# A helical minibinder against a Bacillales protoxin

Our target, crystalline entomocidal protoxin from Bacillales, or possibly one domain of it: MGMLERLLYEDLLTWENTTREYEDANVLLKVPNENSPSTLHAFNINVNELYTKVIHDFARARRNKDAIQRLIKTVLEDYYKGSNEQARKAAGIQLARAFPAPENFPVQTVNLFDLEDAFNGIFYSLEATVKSLQAKADAKITSNSLLNIEKNLVC

Our starting binder, 80 residues long: SDSDSDSDSDLNRRLFEEMVEKNPDLVVIIYILLLRLVLMLRRRGGNGRLTKKEIKLLRKRAKKASPEARAAVERFIAAQ

Modelled complex:
């Protein structure tokens, strides 16, 4: 399936590093205390540059979250065994919770829901960064408005 | 002997073997995801390569999979 094939190329540890890098960069971008035109211009450039990078990775993380959810749904639905729907769902959940690991893994089974939680965590971390950058862009607009008012009062 | 306590493990093994037959592409996708995690942990420990047993297992699971899944396995192995 085309959507699930996307997961063949996703590395969770690389994603965890990427989200940390964006979070750290976002924390360093503080709304300036001193609202000179040059300070606001630099802030605007830096917010826009980070936002442009984050929004593309945010969209990809969303597609990955959807893909892992579909993968788990396929495990739950395609391998049900039992005389009724509830018994079949229980079998799928049992397999997903104790999915046989590849030979040479340090564990014999892997809980696929833990894998889903990792992809969800990446998505929600990037979502928080996007919302923070949007809020900083809004604060920048207010500061620009106050600078214009201040200039008019001096004149 | 045993035990009723092992019956859930036996059920999971039978369900897994059924998945290998019915949807081998899904097994390939899951295994590549898990092996990428293991490889990153090994690289932090200074030993970041797939073992011969892991490569053999991936190719075994890919034999019944689609041409697209088999190609993805070979690209994954080659990139390591």
């Amino acid at each position: 399936m085309g959507m699930l094939e996307r997961l063949l190329y996703e590395d969770l540890l690389t994603w965890e590093n990427t989200t940390r890098e964006y979070e750290d960069a976002n924390v360093l971008l503080k709304v300036p205390n001193e609202n000179s035109p040059s300070t606001l211009h630099a802030f605007n450039i830096n917010v826009n540059e980070l936002y442009t990078k984050v929004i593309h990775d945010f969209a990809r993380a969303r597609r990955n979250k959807d893909a892992i959810q579909r993968l788990i749904k396929t495990v739950l639905e395609d391998y049900y065994k039992g005389s009724n729907e509830q018994a079949r769902k229980a079998a799928g959940i049992q397999l997903a919770r104790a999915f046989p690991a590849p030979e040479n893994f340090p564990v014999q089974t892997v809980n696929l829901f833990d894998l889903e939680d990792a992809f969800n965590g990446i998505f929600y971390s990037l979502e928080a960064t996007v919302k923070s950058l949007q809020a900083k862009a809004d604060a920048k607009i207010t500061s620009n408005s106050l600078l214009n008012i201040e200039k008019n009062l001096v004149c | 002997s045993d035990s009723d306590s092992d019956s859930d493990s036996d059920l999971n093994r039978r369900l897994f073997e059924e998945m290998v037959e019915k949807n081998p592409d899904l097994v390939v996708i899951i295994y590549i995801l898990l092996l990428r995690l293991v490889l990153m942990l090994r690289r932090r420990g200074g030993n970041g390569r797939l073992t011969k047993k892991e490569i053999k297992l991936l190719r075994k699971r890919a034999k019944k999979a689609s041409p697209e899944a088999r190609a993805a396995v070979e690209r994954f192995i080659a990139a390591q």

Let's look at the site. Binder helix 2 lies across a hydrophobic surface that includes target L7, L8, L71 and L115, and meets the target loop from F99 to F105. Helix 1 runs past target K81 and Q94, while helices 3 and 4 touch the margins. Every structure here, and every verdict on whether binding rises, falls or holds, is computed rather than measured.

We compare each variant with the reference, the best design so far, on which it is built.

## The rim and the central helix

Per the model, E18→T, M40→R and R61→Y together probably enhance recognition of the target. On helix 2, R40 keeps methionine's contact with target L13 and adds a salt bridge to target D11. Binder position 18 trades a salt bridge with target K81 for packing against Y79, and position 61 has no steady partner before or after. We can't divide the credit, and all three enter the reference.

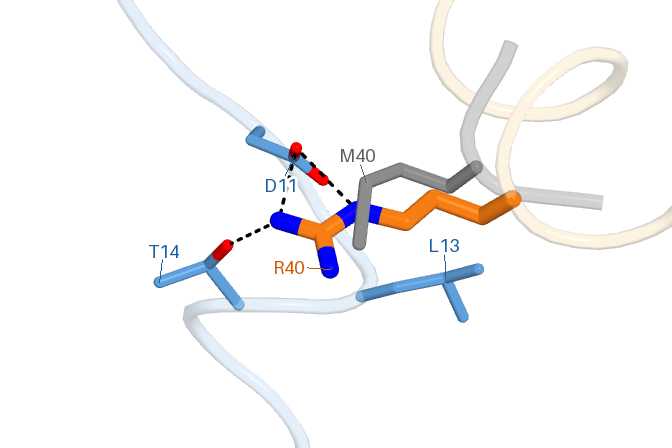
M40→R beside target D11, L13 and T14, with the old side chain gray, the new one orange and target residues blue. These views use one predicted model apiece and draw its polar contacts as dashes; the text counts only contacts that most of the models share.

Against that reference, the binder carrying L26→M, V38→M and E68→L shows essentially no change in predicted affinity. Binder M26 still meets target L71 and T74, M38 reaches target P106 as well as F105, and L68 removes a negative charge near target E5. That sounds helpful, but the reference stays.

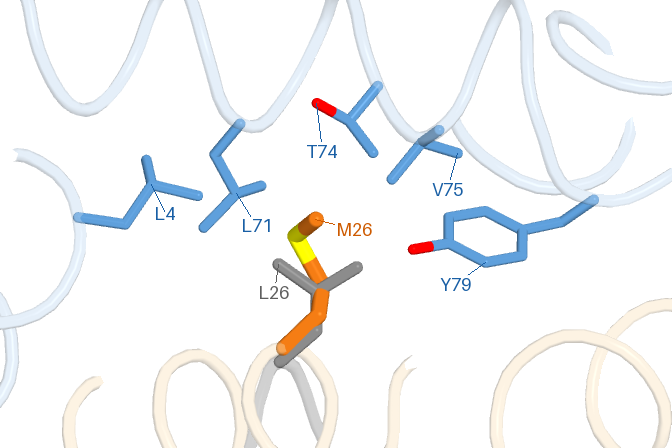
L26→M among target L71, T74, V75 and Y79.

N47→D, compared with the reference, produces roughly equivalent binding in the model. Neither side chain steadily touches the target from this binder loop, so the new charge presumably has little to act on.

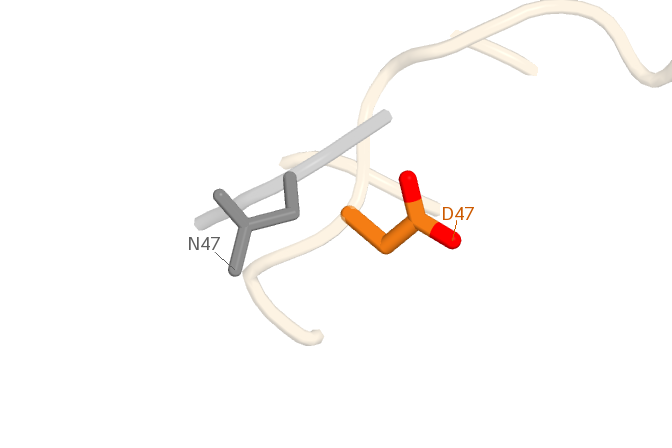
N47→D, with no target residue near enough to draw.

Here's the takeaway for N12→Y, L33→F and E68→G: predicted binding deteriorates sharply. In the reference, binder N12 touches target L95, L33 nestles among target L7, L115 and F119, and E68 lies against target E5. The variant can't be placed reliably, so its contacts are unknown. The rings may crowd the interface, or glycine may destabilize helix 4.

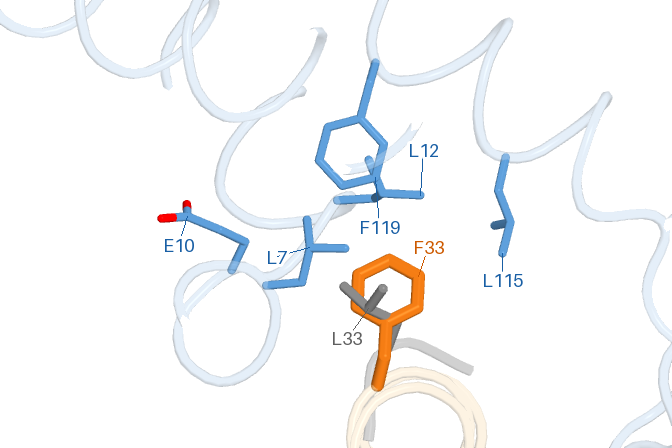
L33→F with target L7, L12, L115 and F119.

## Helix 1 and the target's proline-rich loop

Following F16→A, the binder is expected to bind more weakly. On helix 1, F16 rests against target F99 and P100, whereas alanine reaches only P100. Losing that meeting of two aromatic rings is the likely cost, so we keep phenylalanine.

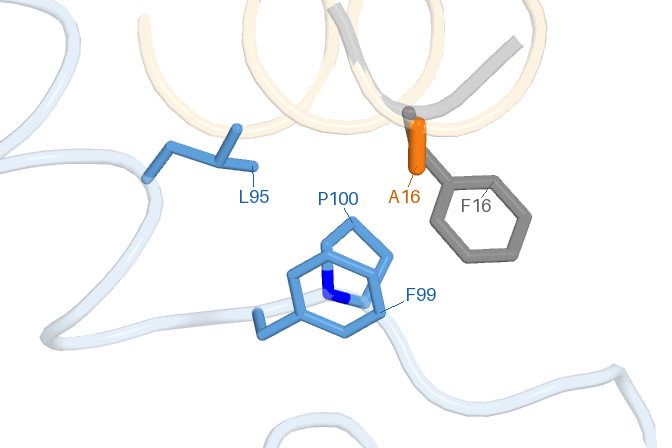
F16→A facing target L95, F99 and P100.

The model says L15→D, T18→N and I29→V probably impair recognition severely. Binder position 15 loses target Y80 and A91, leaving a carboxylate against target Y79 and L95, and N18 only grazes the target. On helix 2, V29 gives up target L7 and L71 while picking up M1. Burying a charge is a plausible culprit, though nothing isolates it.

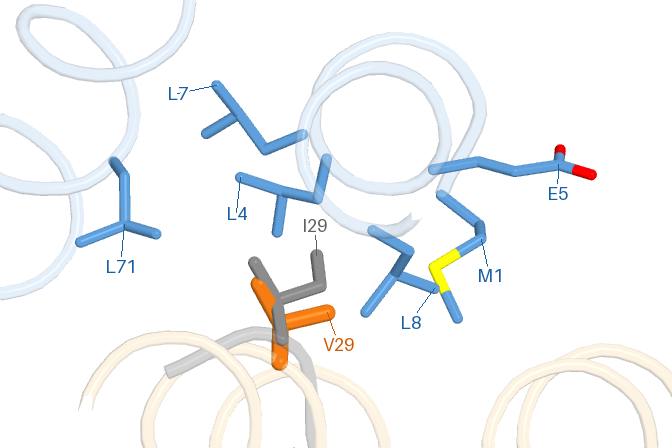
I29→V near target M1, L4, L7, L8 and L71.

Relative to the reference, the binder carrying D8→L shows about the same computed affinity. Early in helix 1, a backbone hydrogen bond with target Q94 gives way to a glancing touch, which suggests that this bond is dispensable.

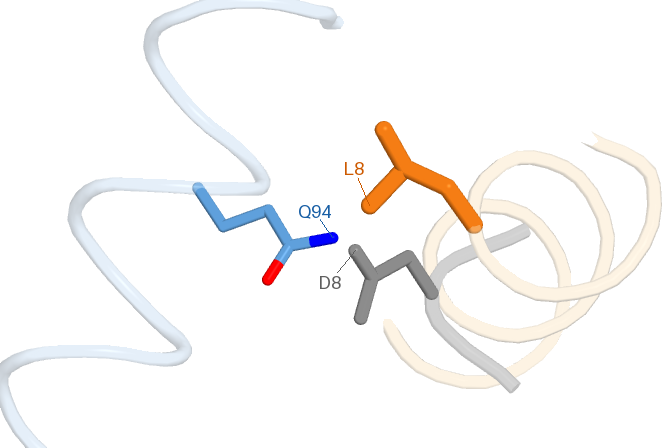
D8→L next to target Q94.

Y31→L, set against the reference, produces looser predicted binding. This helix 2 tyrosine does two jobs: its ring lies against target F99, A101 and P102, and it hydrogen-bonds to the backbone of target P100. Leucine retains only P102. Apparently, being hydrophobic isn't enough to hold this loop.

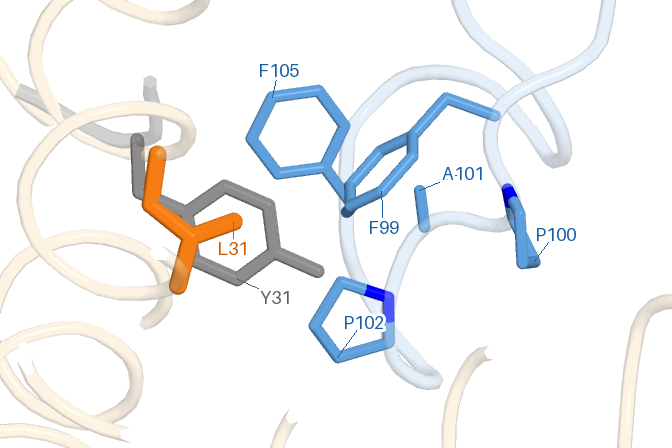
Y31→L along target F99, P100, A101, P102 and F105.

For F16→I, I30→A and L35→F, the takeaway is that modelled binding deteriorates badly. In the reference, binder F16 and I30 share target F99, I30 also meets target L71 and L112, and L35 leans on target F105. No trustworthy arrangement emerges for the variant. Shrinking two side chains around F99 could hollow out the interface, but the bulkier residue 35 may contribute too.

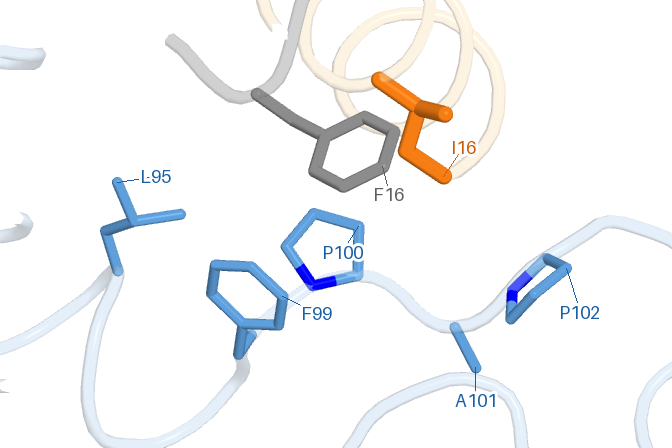
F16→I with target L95, F99, P100 and P102.

## Around the target's N-terminal stretch

Following A72→Y, the binder holds the target more weakly in the prediction. On helix 4, tyrosine keeps alanine's contacts with target L8 and Y9 and even adds a hydrogen bond to the L8 backbone. The contacts don't explain this loss.

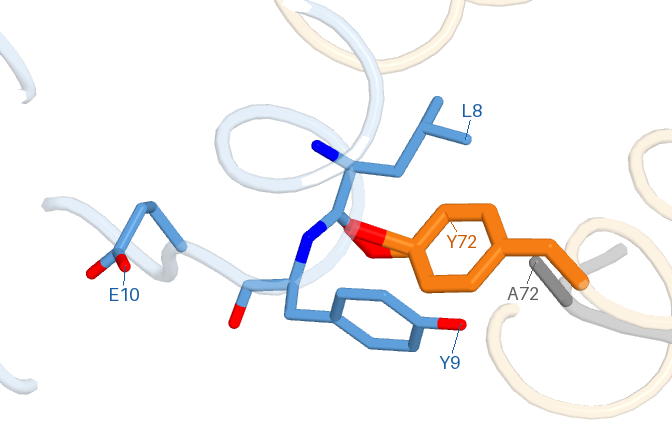
A72→Y beside target L8, Y9 and E10.

Per the model, R40→L probably impairs recognition. The binder's arginine pairs with target D11 and lies against L13; leucine loses both and merely brushes target E16. A long, positive side chain seems better suited to this acidic edge.

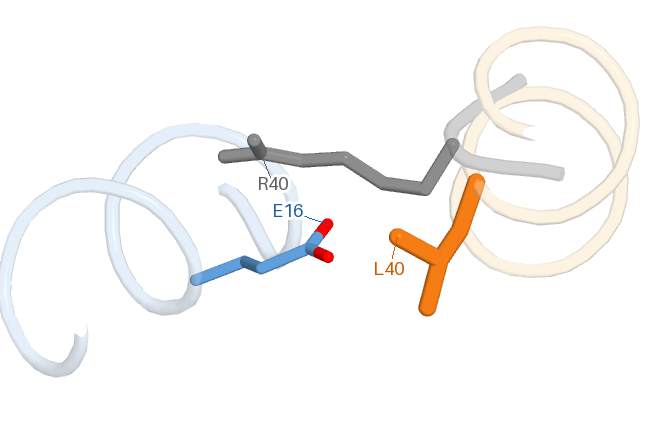
R40→L near target E16, with the old binder laid onto the new pose.

Compared with the reference, the binder carrying I29→T, Y31→M and R36→F shows a loss of predicted affinity. It shifts on the target. Binder T29 lets go of target L4, L7 and L8, and M31 lacks the hydrogen bond to target P100. Position 36 exchanges hydrogen bonds to the target backbone at L8 and E10 for packing against target L12 and L13. Any of these helix 2 changes could be responsible.

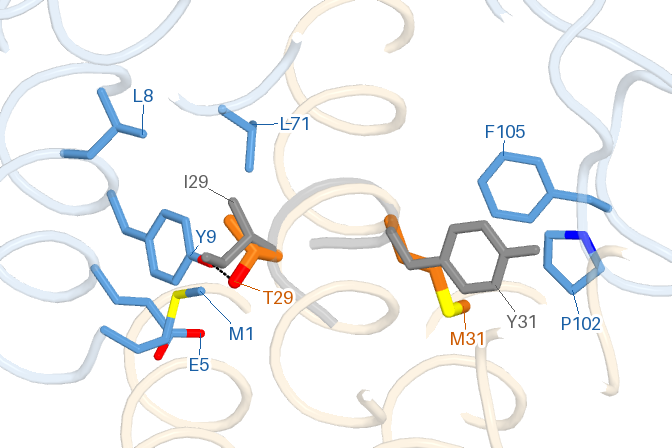
I29→T and Y31→M with target L8, L71, P102 and F105.

## The target surface from Q94 to V110

D8→H produces computed binding about equivalent to the reference's. Histidine preserves the backbone hydrogen bond with target Q94 and adds some packing there. With leucine also tolerated, this binder position looks permissive, and aspartate stays.

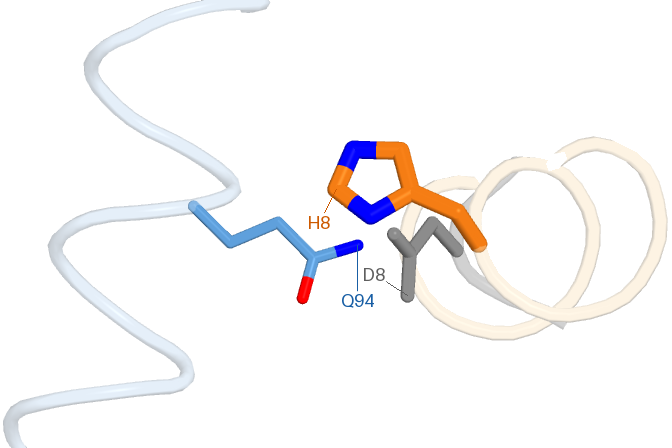
D8→H next to target Q94.

Here's the takeaway for L34→V: predicted binding deteriorates. From helix 2, both side chains touch target F105 and V110, so the partners alone don't tell us why. Perhaps valine, one carbon smaller, fills the space less well.

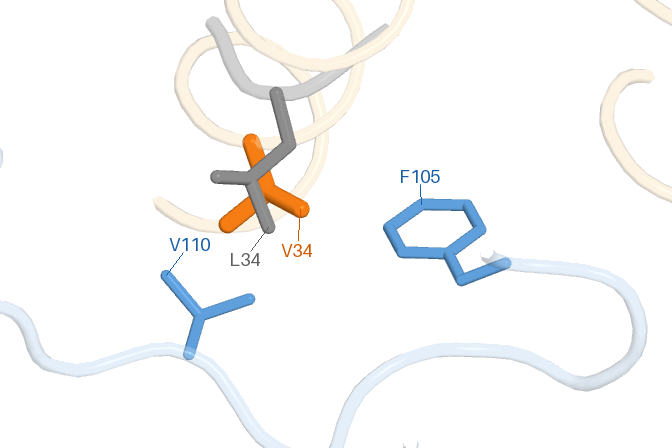
L34→V against target F105 and V110.

Following L57→A, the binder is predicted to bind more strongly. On helix 3, alanine keeps leucine's contact with target P102 and gains F105. Binder Y31 also gains packing against target P100 and F105, although a few contacts elsewhere disappear. Removing bulk may let the target loop settle closer. We carry A57 into the reference.

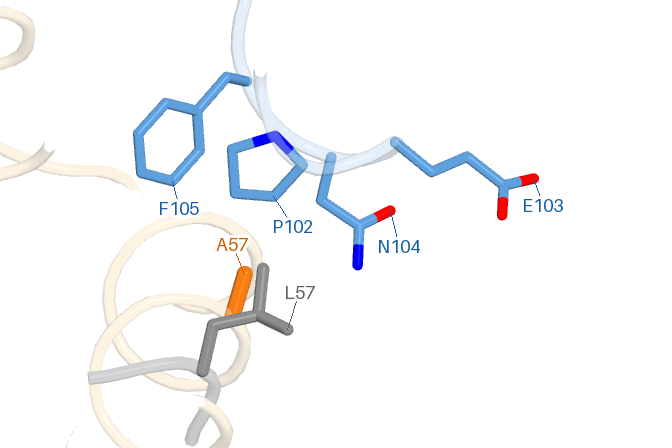
L57→A beside target P102, E103, N104 and F105.

## Along helices 1 and 2

According to the model, K22→E, L34→I and V38→I probably enhance recognition. Binder K22 touches target Y79 but sits near the like-charged K81, and glutamate turns that proximity into a salt bridge. Binder I34 retains target F105 and V110 while losing V107, and I38, like valine, touches target P106. Binder R44 also gains a salt bridge with target E16. The charge reversal is an appealing explanation, but it isn't tested alone. All three substitutions join the reference.

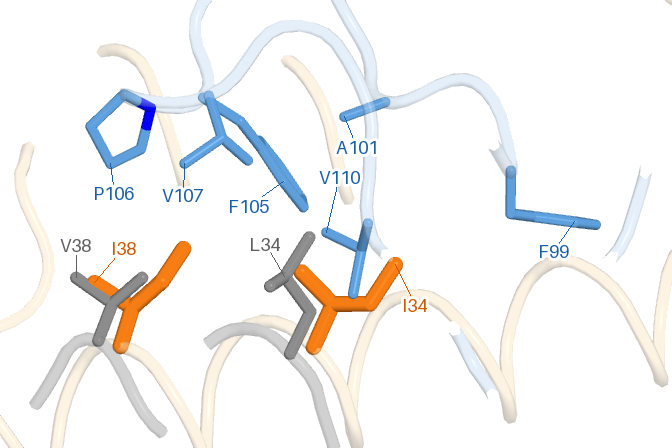
L34→I and V38→I with target F105, P106, V107 and V110.

Next to this reference, the binder carrying N12→A, F16→A and R36→Q shows a large loss of computed affinity, and the model finds no dependable placement for it. Beforehand, binder N12 touches target L95, F16 covers target F99 and P100, and R36 bonds to the target's L8 backbone and D11 carboxylate. F16→A is unfavorable alone in the earlier reference, so it probably contributes, and losing arginine's charge may compound the damage.

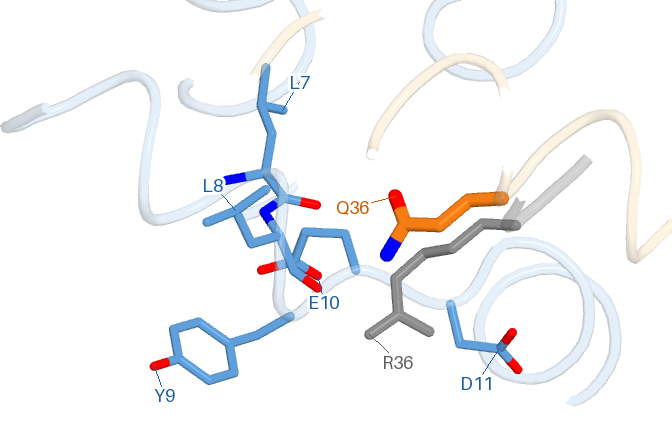
R36→Q near target L8, E10 and D11, with the variant laid onto the earlier design's pose.

## The whole interface

Our best design carries E18→T, K22→E, L34→I, V38→I, M40→R, L57→A and R61→Y. It is predicted to bind far better than the start, with a confidently modelled interface.

Its sequence: SDSDSDSDSDLNRRLFETMVEENPDLVVIIYILILRLILRLRRRGGNGRLTKKEIKALRKYAKKASPEARAAVERFIAAQ

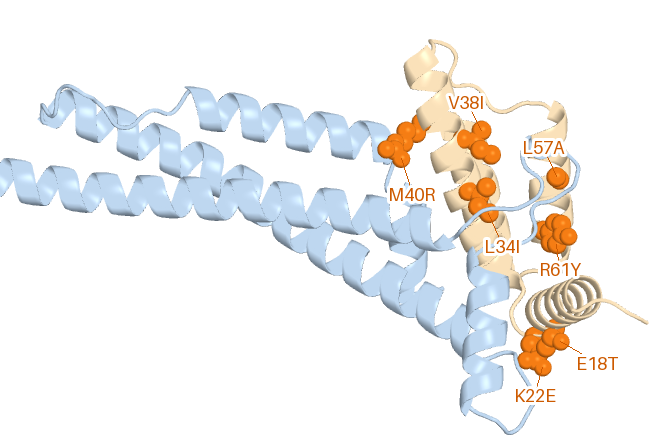
The final complex, with the target pale blue, the binder pale orange and side chains that differ from the start as orange spheres.

So what does this target want? The predictions favor aromatic residues against its proline-rich loop: binder F16 on target F99, and binder Y31 supplying both packing and a hydrogen bond. Nearby, they favor leucine or isoleucine over valine at binder position 34, and a small residue at 57. Aliphatic side chains at binder positions 15, 29, 30 and 33 cover the hydrophobic surface, though the evidence for them comes only from combined substitutions.

At the rim, the predictions favor complementary charges. Binder E22 faces target K81, and binder R36, R40 and R44 face the target's acidic edge, with R36 ending up on D11 and the other two on E16. Binder positions 8 and 47 tolerate the substitutions tried. What the predictions discourage is removing those aromatic rings, replacing R40 with leucine, putting a bulky tyrosine at binder position 72 and, less certainly, bringing polar groups into the hydrophobic face.